Client: The target is a head decoration protein from Gammaproteobacteria, possibly just one domain of it.

Target sequence: MTASSSVTTFSPDNLIAGHTPPIANDTGTLITGQNLARGAVLGRIAASGKLNLCVNTAVDGSDVPVGILVEAIDASAADKICQLYVGGCFHSDELVWDATFNTDPEKVAAFDGTPIVLR

The starting binder is a 72-residue minibinder: SIHVYEVPVGSYDAMYRMMDFILNKYGSDDIFPPDKKIIEAAEKDSILKDKNGREFRFKKEDGYYRIYVDED

A model of the two together, with the target as the first chain:
Amino acid sequence: MTASSSVTTFSPDNLIAGHTPPIANDTGTLITGQNLARGAVLGRIAASGKLNLCVNTAVDGSDVPVGILVEAIDASAADKICQLYVGGCFHSDELVWDATFNTDPEKVAAFDGTPIVLR
Amino acid sequence: SIHVYEVPVGSYDAMYRMMDFILNKYGSDDIFPPDKKIIEAAEKDSILKDKNGREFRFKKEDGYYRIYVDED
């Protein structure tokens, strides 16, 4: 018989760049197959409403960022409830982007029209 | 099963992130977000119960503030 426990460690980091605009959190479902780190830029799959890593070339609706992953989540084997920042001020060089976002202008433009501001 | 949330003592921005994360995960808005009361609870190795009966044990140990929660 094995008792199990798990640990989530919150360490200081530089992801949050300020308080203007203010940080806003939401929850969502990270789709099976994703294993993402804090700061990953998330898109939403239009058909299911579930989240994955935002891929600039995606054709399922998840090519448009909807938020930034709050804490690392391993959804490799199953959908997982996650938290995402949907507003706030973040250091752009601390974000985790899919390789399909190649340039700083693409990354900044990706959040146009959202309450997320990159610094 | 027991899940442990921890943050290094003195890391106030990370502590606020931790407590906001816990609030959003469990809906425990009558205990969280952070204030002096939570730090005092950790110093006293005490248990707080949220509005739904979920217990959170608060400890200060090994250079961390820790929050223990039974997710079952």

Where is the site?

Consultant: It spans the target's N-terminal strand, S4 to F10, the loop after it, and a surface including I23, N25, R38, V70 to I73, I81, Q83 and Y85. Every structure and outcome here is a computer prediction, with nothing measured in a lab. The starting binder has no reliably predicted placement.

Client: True or false: Y5->H/A14->V/Y64->T boosts predicted affinity.

Consultant: False; it goes down. Neither sequence docks convincingly, so there are no contacts to explain the drop.

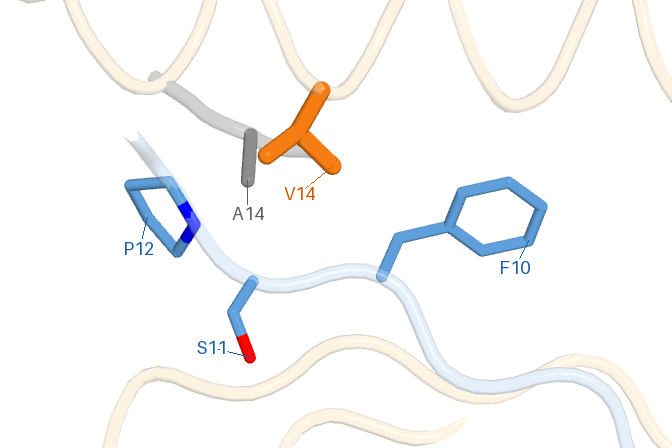
A14->V beside target F10, S11 and P12, with the old side chain gray, the new one orange and target residues blue. Only one of the repeated predictions is pictured each time, with dashes for its possible hydrogen bonds; some don't hold up in repeat predictions, and the text doesn't count them.

Client: Is V4->I tolerated without loss of predicted affinity?

Consultant: Yes, it is about unchanged. An extra carbon on the binder's first strand leaves the placement unresolved.

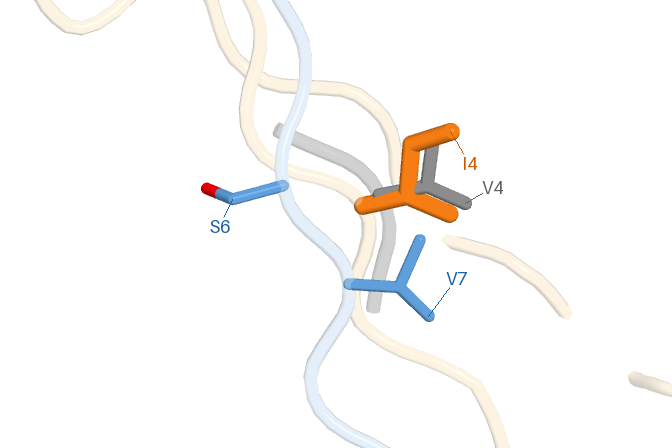
V4->I with target S6 and V7.

Client: Is E6->Q an improvement in modelled binding?

Consultant: No, it's on par. Removing this first-strand charge doesn't settle the binder either, so the start remains the parent sequence.

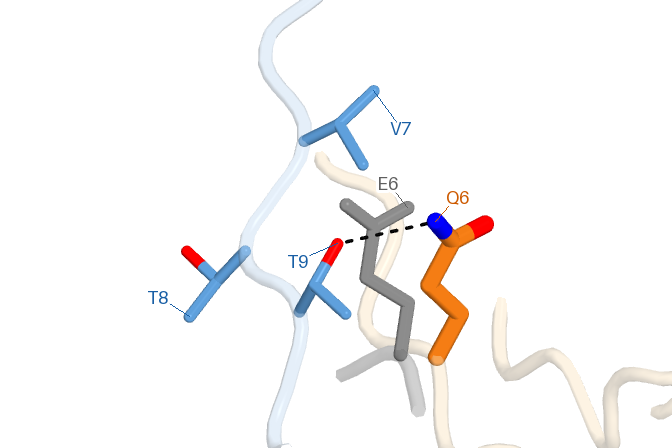
E6->Q with target V7, T8 and T9.

Client: True or false: P8->V/D20->S raises predicted affinity.

Consultant: True, greatly, and this becomes the parent sequence. A defined complex appears, with the binder's first strand paired to the target's. Binder V8 grazes target F10, and S20, on the first helix, hydrogen bonds to target Q83. Valine offers a backbone NH that proline lacks, and serine removes a negative charge near target E71. Either could help, but they arrive together.

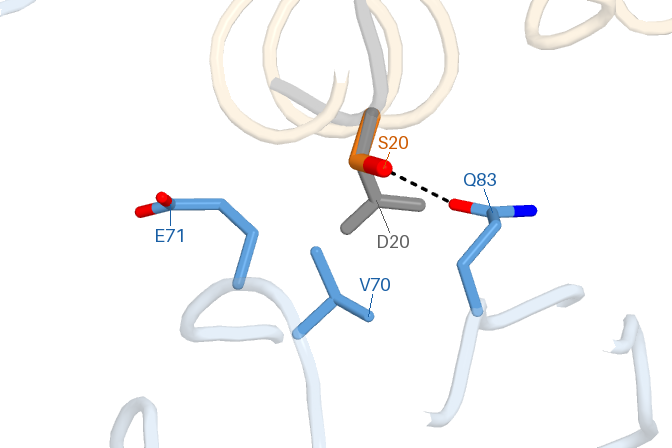
D20->S with target V70, E71 and Q83, the earlier binder overlaid on the variant's pose.

Client: Is Y5->N/M18->F/S20->T tolerated in the model?

Consultant: No, predicted affinity falls sharply and the placement becomes uncertain again. In the parent sequence, Y5 rests on target T8, M18 on target F10, and S20 bonds to target Q83. With all three disturbed, no single change can be blamed.

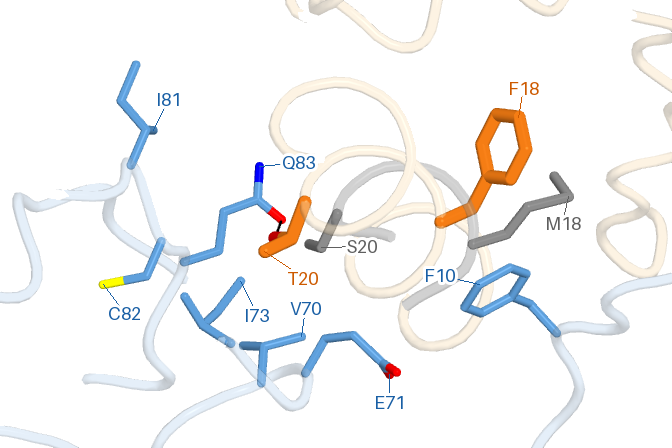
S20->T and M18->F with target F10, V70, E71 and Q83.

Client: Does F21->Y/D29->F improve on the parent sequence?

Consultant: No, predicted binding is weaker. On the helix, Y21 keeps the contact with target F10 and also reaches target E71. In the binder's loop, F29 lies against target I81 as the aspartate does. Binder Y5 gains target F10, while binder P33 loses target Q83. These contacts don't clearly explain the decline.

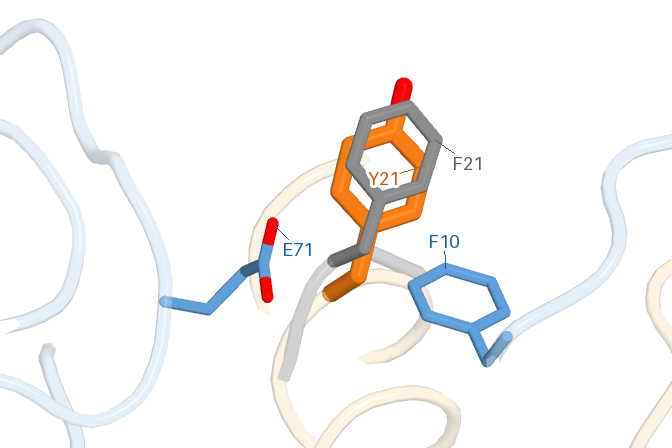
F21->Y with target F10 and E71.

Client: True or false: V4->I/Y16->L/D35->N strengthens predicted binding.

Consultant: True, and all three are carried forward. I4 keeps its backbone bonds to target S6 and T8, and position 35 has no lasting target contact either way. On the helix, Y16 lies against target N25, V70 and Q83; L16 keeps N25 and makes a hydrogen bond involving backbone with Q83. Binder Y12 now meets target I23 and bonds to target N25. The smaller leucine may let the helix seat better, though its effect isn't isolated.

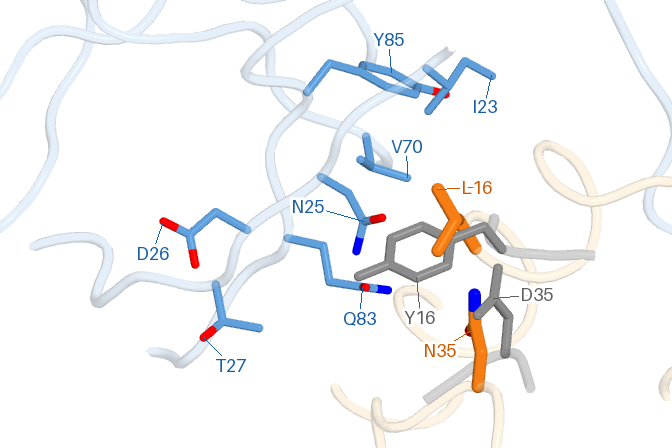
Y16->L and D35->N with target I23, N25, V70, Q83 and Y85.

Client: Can the binder take A14->S/M18->Q/F21->W without losing predicted affinity?

Consultant: No, the loss is large, and no dependable pose remains. All three original helix residues touch target F10. Two polar replacements and a bulkier ring plausibly spoil the greasy pocket around it.

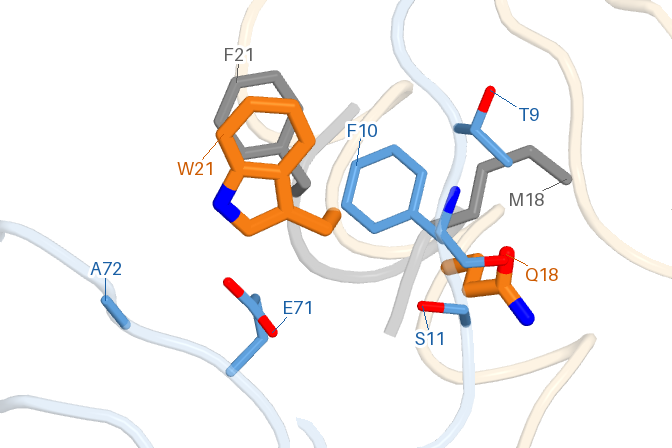
F21->W and M18->Q near target T9, F10 and E71, the variant overlaid on the parent sequence's pose.

Client: Is S20->Y an improvement?

Consultant: No, it's a big step backward in predicted binding. Serine touches target E71 and hydrogen bonds to target Q83, whereas tyrosine only leans on Q83. Binder Y12 also loses target I23 and N25. This lone change suggests that a ring is too large here and displaces the helix.

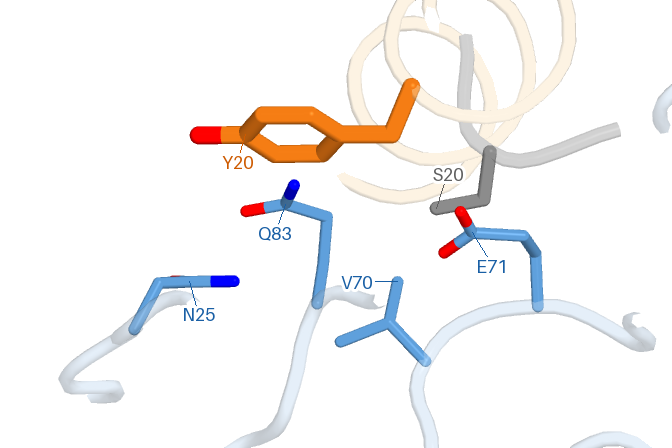
S20->Y with target N25, V70, E71 and Q83.

Client: True or false: I2->Y/E6->L/S20->M boosts computed affinity.

Consultant: False; it drops steeply. On the binder's strand, Y2 adds packing with target M1 and S5 but loses a backbone bond to target S4, and L6 cannot make glutamate's hydrogen bond to target T9. M20 spreads over target I81, C82 and Q83 without serine's hydrogen bond. Crowding at 20 would fit the tyrosine result, but the strand changes may contribute.

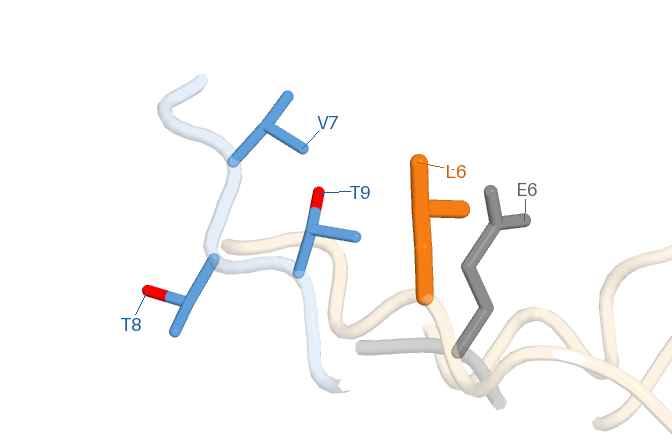
E6->L with target V7, T8 and T9.

Client: Is V7->A tolerated?

Consultant: Yes, predicted affinity even improves, making this the parent sequence. Valine presses on target F10, while alanine only brushes it. Next door, binder V8 gains a backbone bond to target F10 and contact with target S11, and binder S11 meets target P12. Hydrogen bonds from binder L16 and R17 to target Q83 and S11, respectively, disappear. Less bulk probably lets the two strands pair further along.

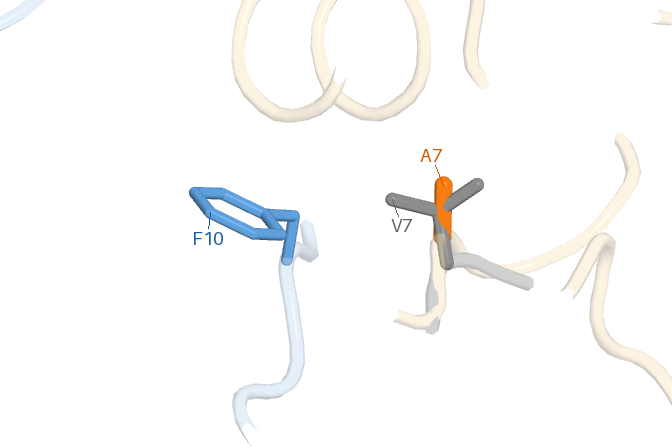
V7->A with target F10.

Client: Does E6->Q/F21->H make a better binder in the model?

Consultant: No, it's on par, so neither is kept. Q6 retains the backbone pairing and the hydrogen bond to target T9, and H21 still sits against target F10. A smaller, more polar ring seems adequate there.

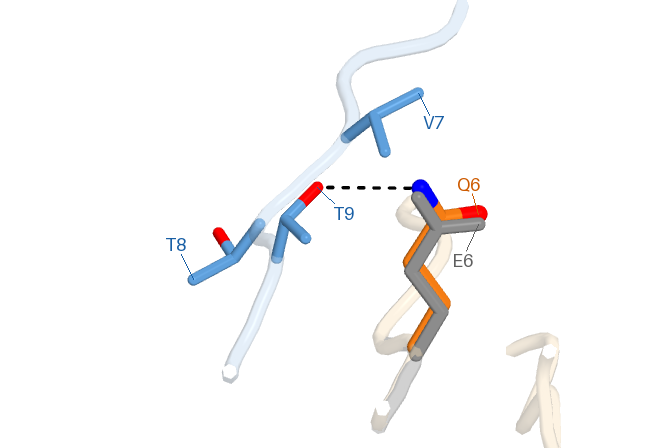
E6->Q with target V7, T8 and T9.

Client: True or false: E6->S/S11->F/R17->Q raises predicted affinity.

Consultant: False; it falls a long way. S6 loses contact with target V7 and the hydrogen bond to target T9. In the binder's loop, F11 touches target P12 just as serine does. On the helix, Q17 bonds to the backbone of target S11 but gives up arginine's salt bridges to target D13 and E71. Losing those charge pairs is a plausible cause, though not separable from the rest.

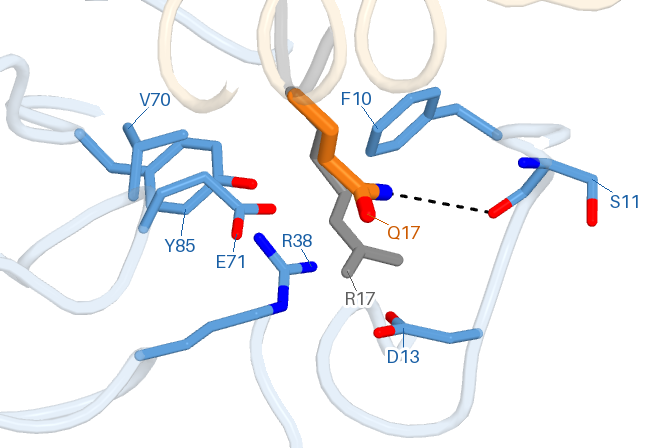
R17->Q with target F10, S11, D13, R38 and E71.

Client: Is D13->Q tolerated without loss?

Consultant: No, predicted affinity declines. The binder's helix residue D13 forms a salt bridge with target R38, hydrogen bonds to target Y85 and touches target I16 and I23. Glutamine still hydrogen bonds to R38, but loses the charge pair, Y85 and I23. Binder V8 also loses its backbone bond to target F10. The short acid apparently earns its place despite the like charge of the target's own D13 nearby.

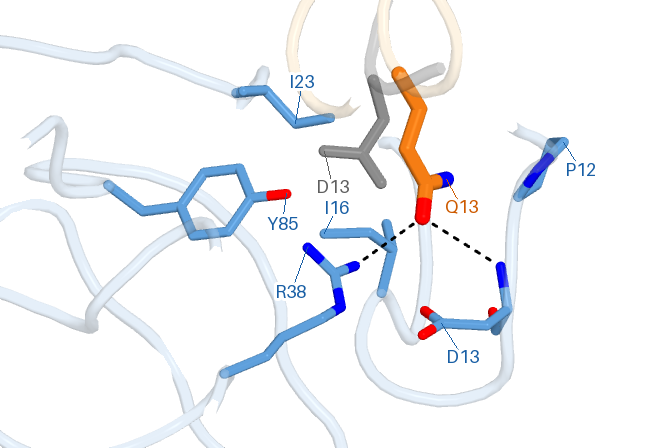
D13->Q on the binder with target P12, D13, I16, I23, R38 and Y85.

Client: Is E6->Q/F21->H/D45->G an improvement?

Consultant: No, predicted binding is about level. Q6 and H21 again preserve their contacts, and loop position 45 has no persistent contact with the target before or after. Binder P34 replaces P33 against target Q83, and binder Y64 leaves target T9, with little apparent consequence.

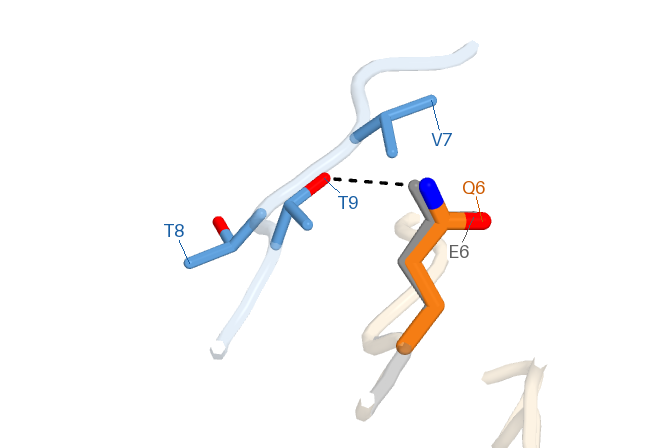
E6->Q with target V7, T8 and T9.

Client: True or false: R17->M/L23->F increases modelled affinity.

Consultant: False; it goes down heavily. M17 still lies against target F10, R38 and E71, but cannot form salt bridges. Further along the helix, position 23 trades a glancing touch on target I81 for one on target Q83. Binder N24 loses its bond to the backbone of target E71. Both arginine replacements suggest that the charge matters, although neither comes alone.

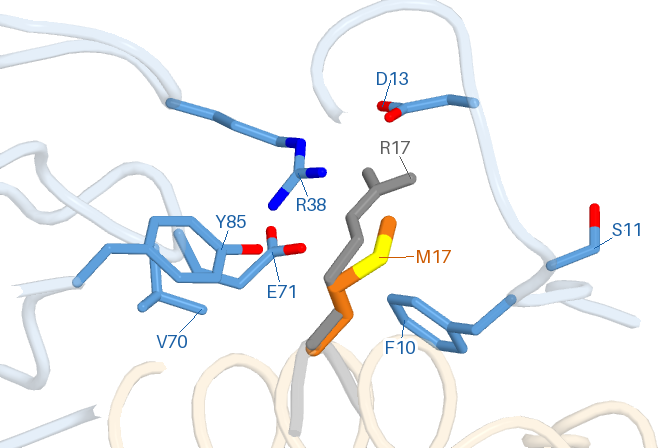
R17->M with target F10, D13, R38 and E71.

Client: Is E6->Q tolerated by itself on this parent sequence?

Consultant: Yes, with predicted affinity essentially unchanged, so the parent sequence stays. Glutamine keeps the backbone bonds to target T8 and F10, the packing on target V7 and T9, and the hydrogen bond to T9. Only binder Y64's contact with target T9 goes. The charge at 6 looks dispensable.

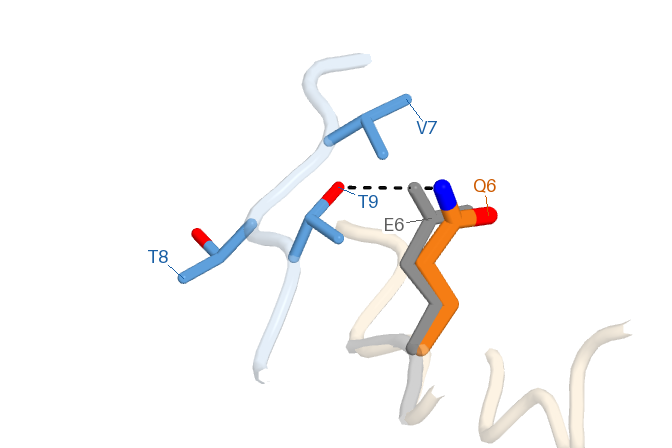
E6->Q with target V7, T8 and T9.

Client: Which design is best overall?

Consultant: The one carrying V4->I/V7->A/P8->V/Y16->L/D20->S/D35->N. Its predicted binding is far better than the start's, and its interface is modelled with confidence.

Its sequence is: SIHIYEAVVGSYDAMLRMMSFILNKYGSDDIFPPNKKIIEAAEKDSILKDKNGREFRFKKEDGYYRIYVDED

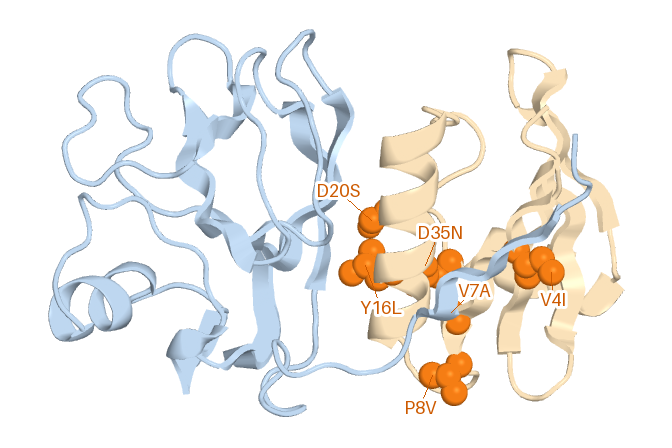
The whole final complex, with the target pale blue, the binder pale orange and side chains that differ from the start as orange spheres.

Client: What does this target want from a binder?

Consultant: The predictions favor a strand and a helix working together. Binder positions 2, 4, 6 and 8 pair through their backbones with the target's strand from S4 to F10. That arrangement goes with valine rather than proline at 8, a small alanine at 7, and glutamate or glutamine at 6 to reach target T9.

On the helix, binder A14, M18 and F21 surround target F10, with histidine also acceptable at 21. Binder Y12 and L16 cover the patch around target I23, N25 and V70, and binder N24 bonds to the backbone of target E71 and A72. The favored charges are complementary: an acid at binder 13 for target R38, and arginine at 17 for target D13 and E71. Position 20 appears to need a small, neutral residue such as serine, tucked against target V70, E71 and Q83.

The models argue against bulk at 20, neutralizing 13, and remaking the pocket around target F10 wholesale. Less certainly, since other changes accompany it, they also disfavor removing the positive charge at 17.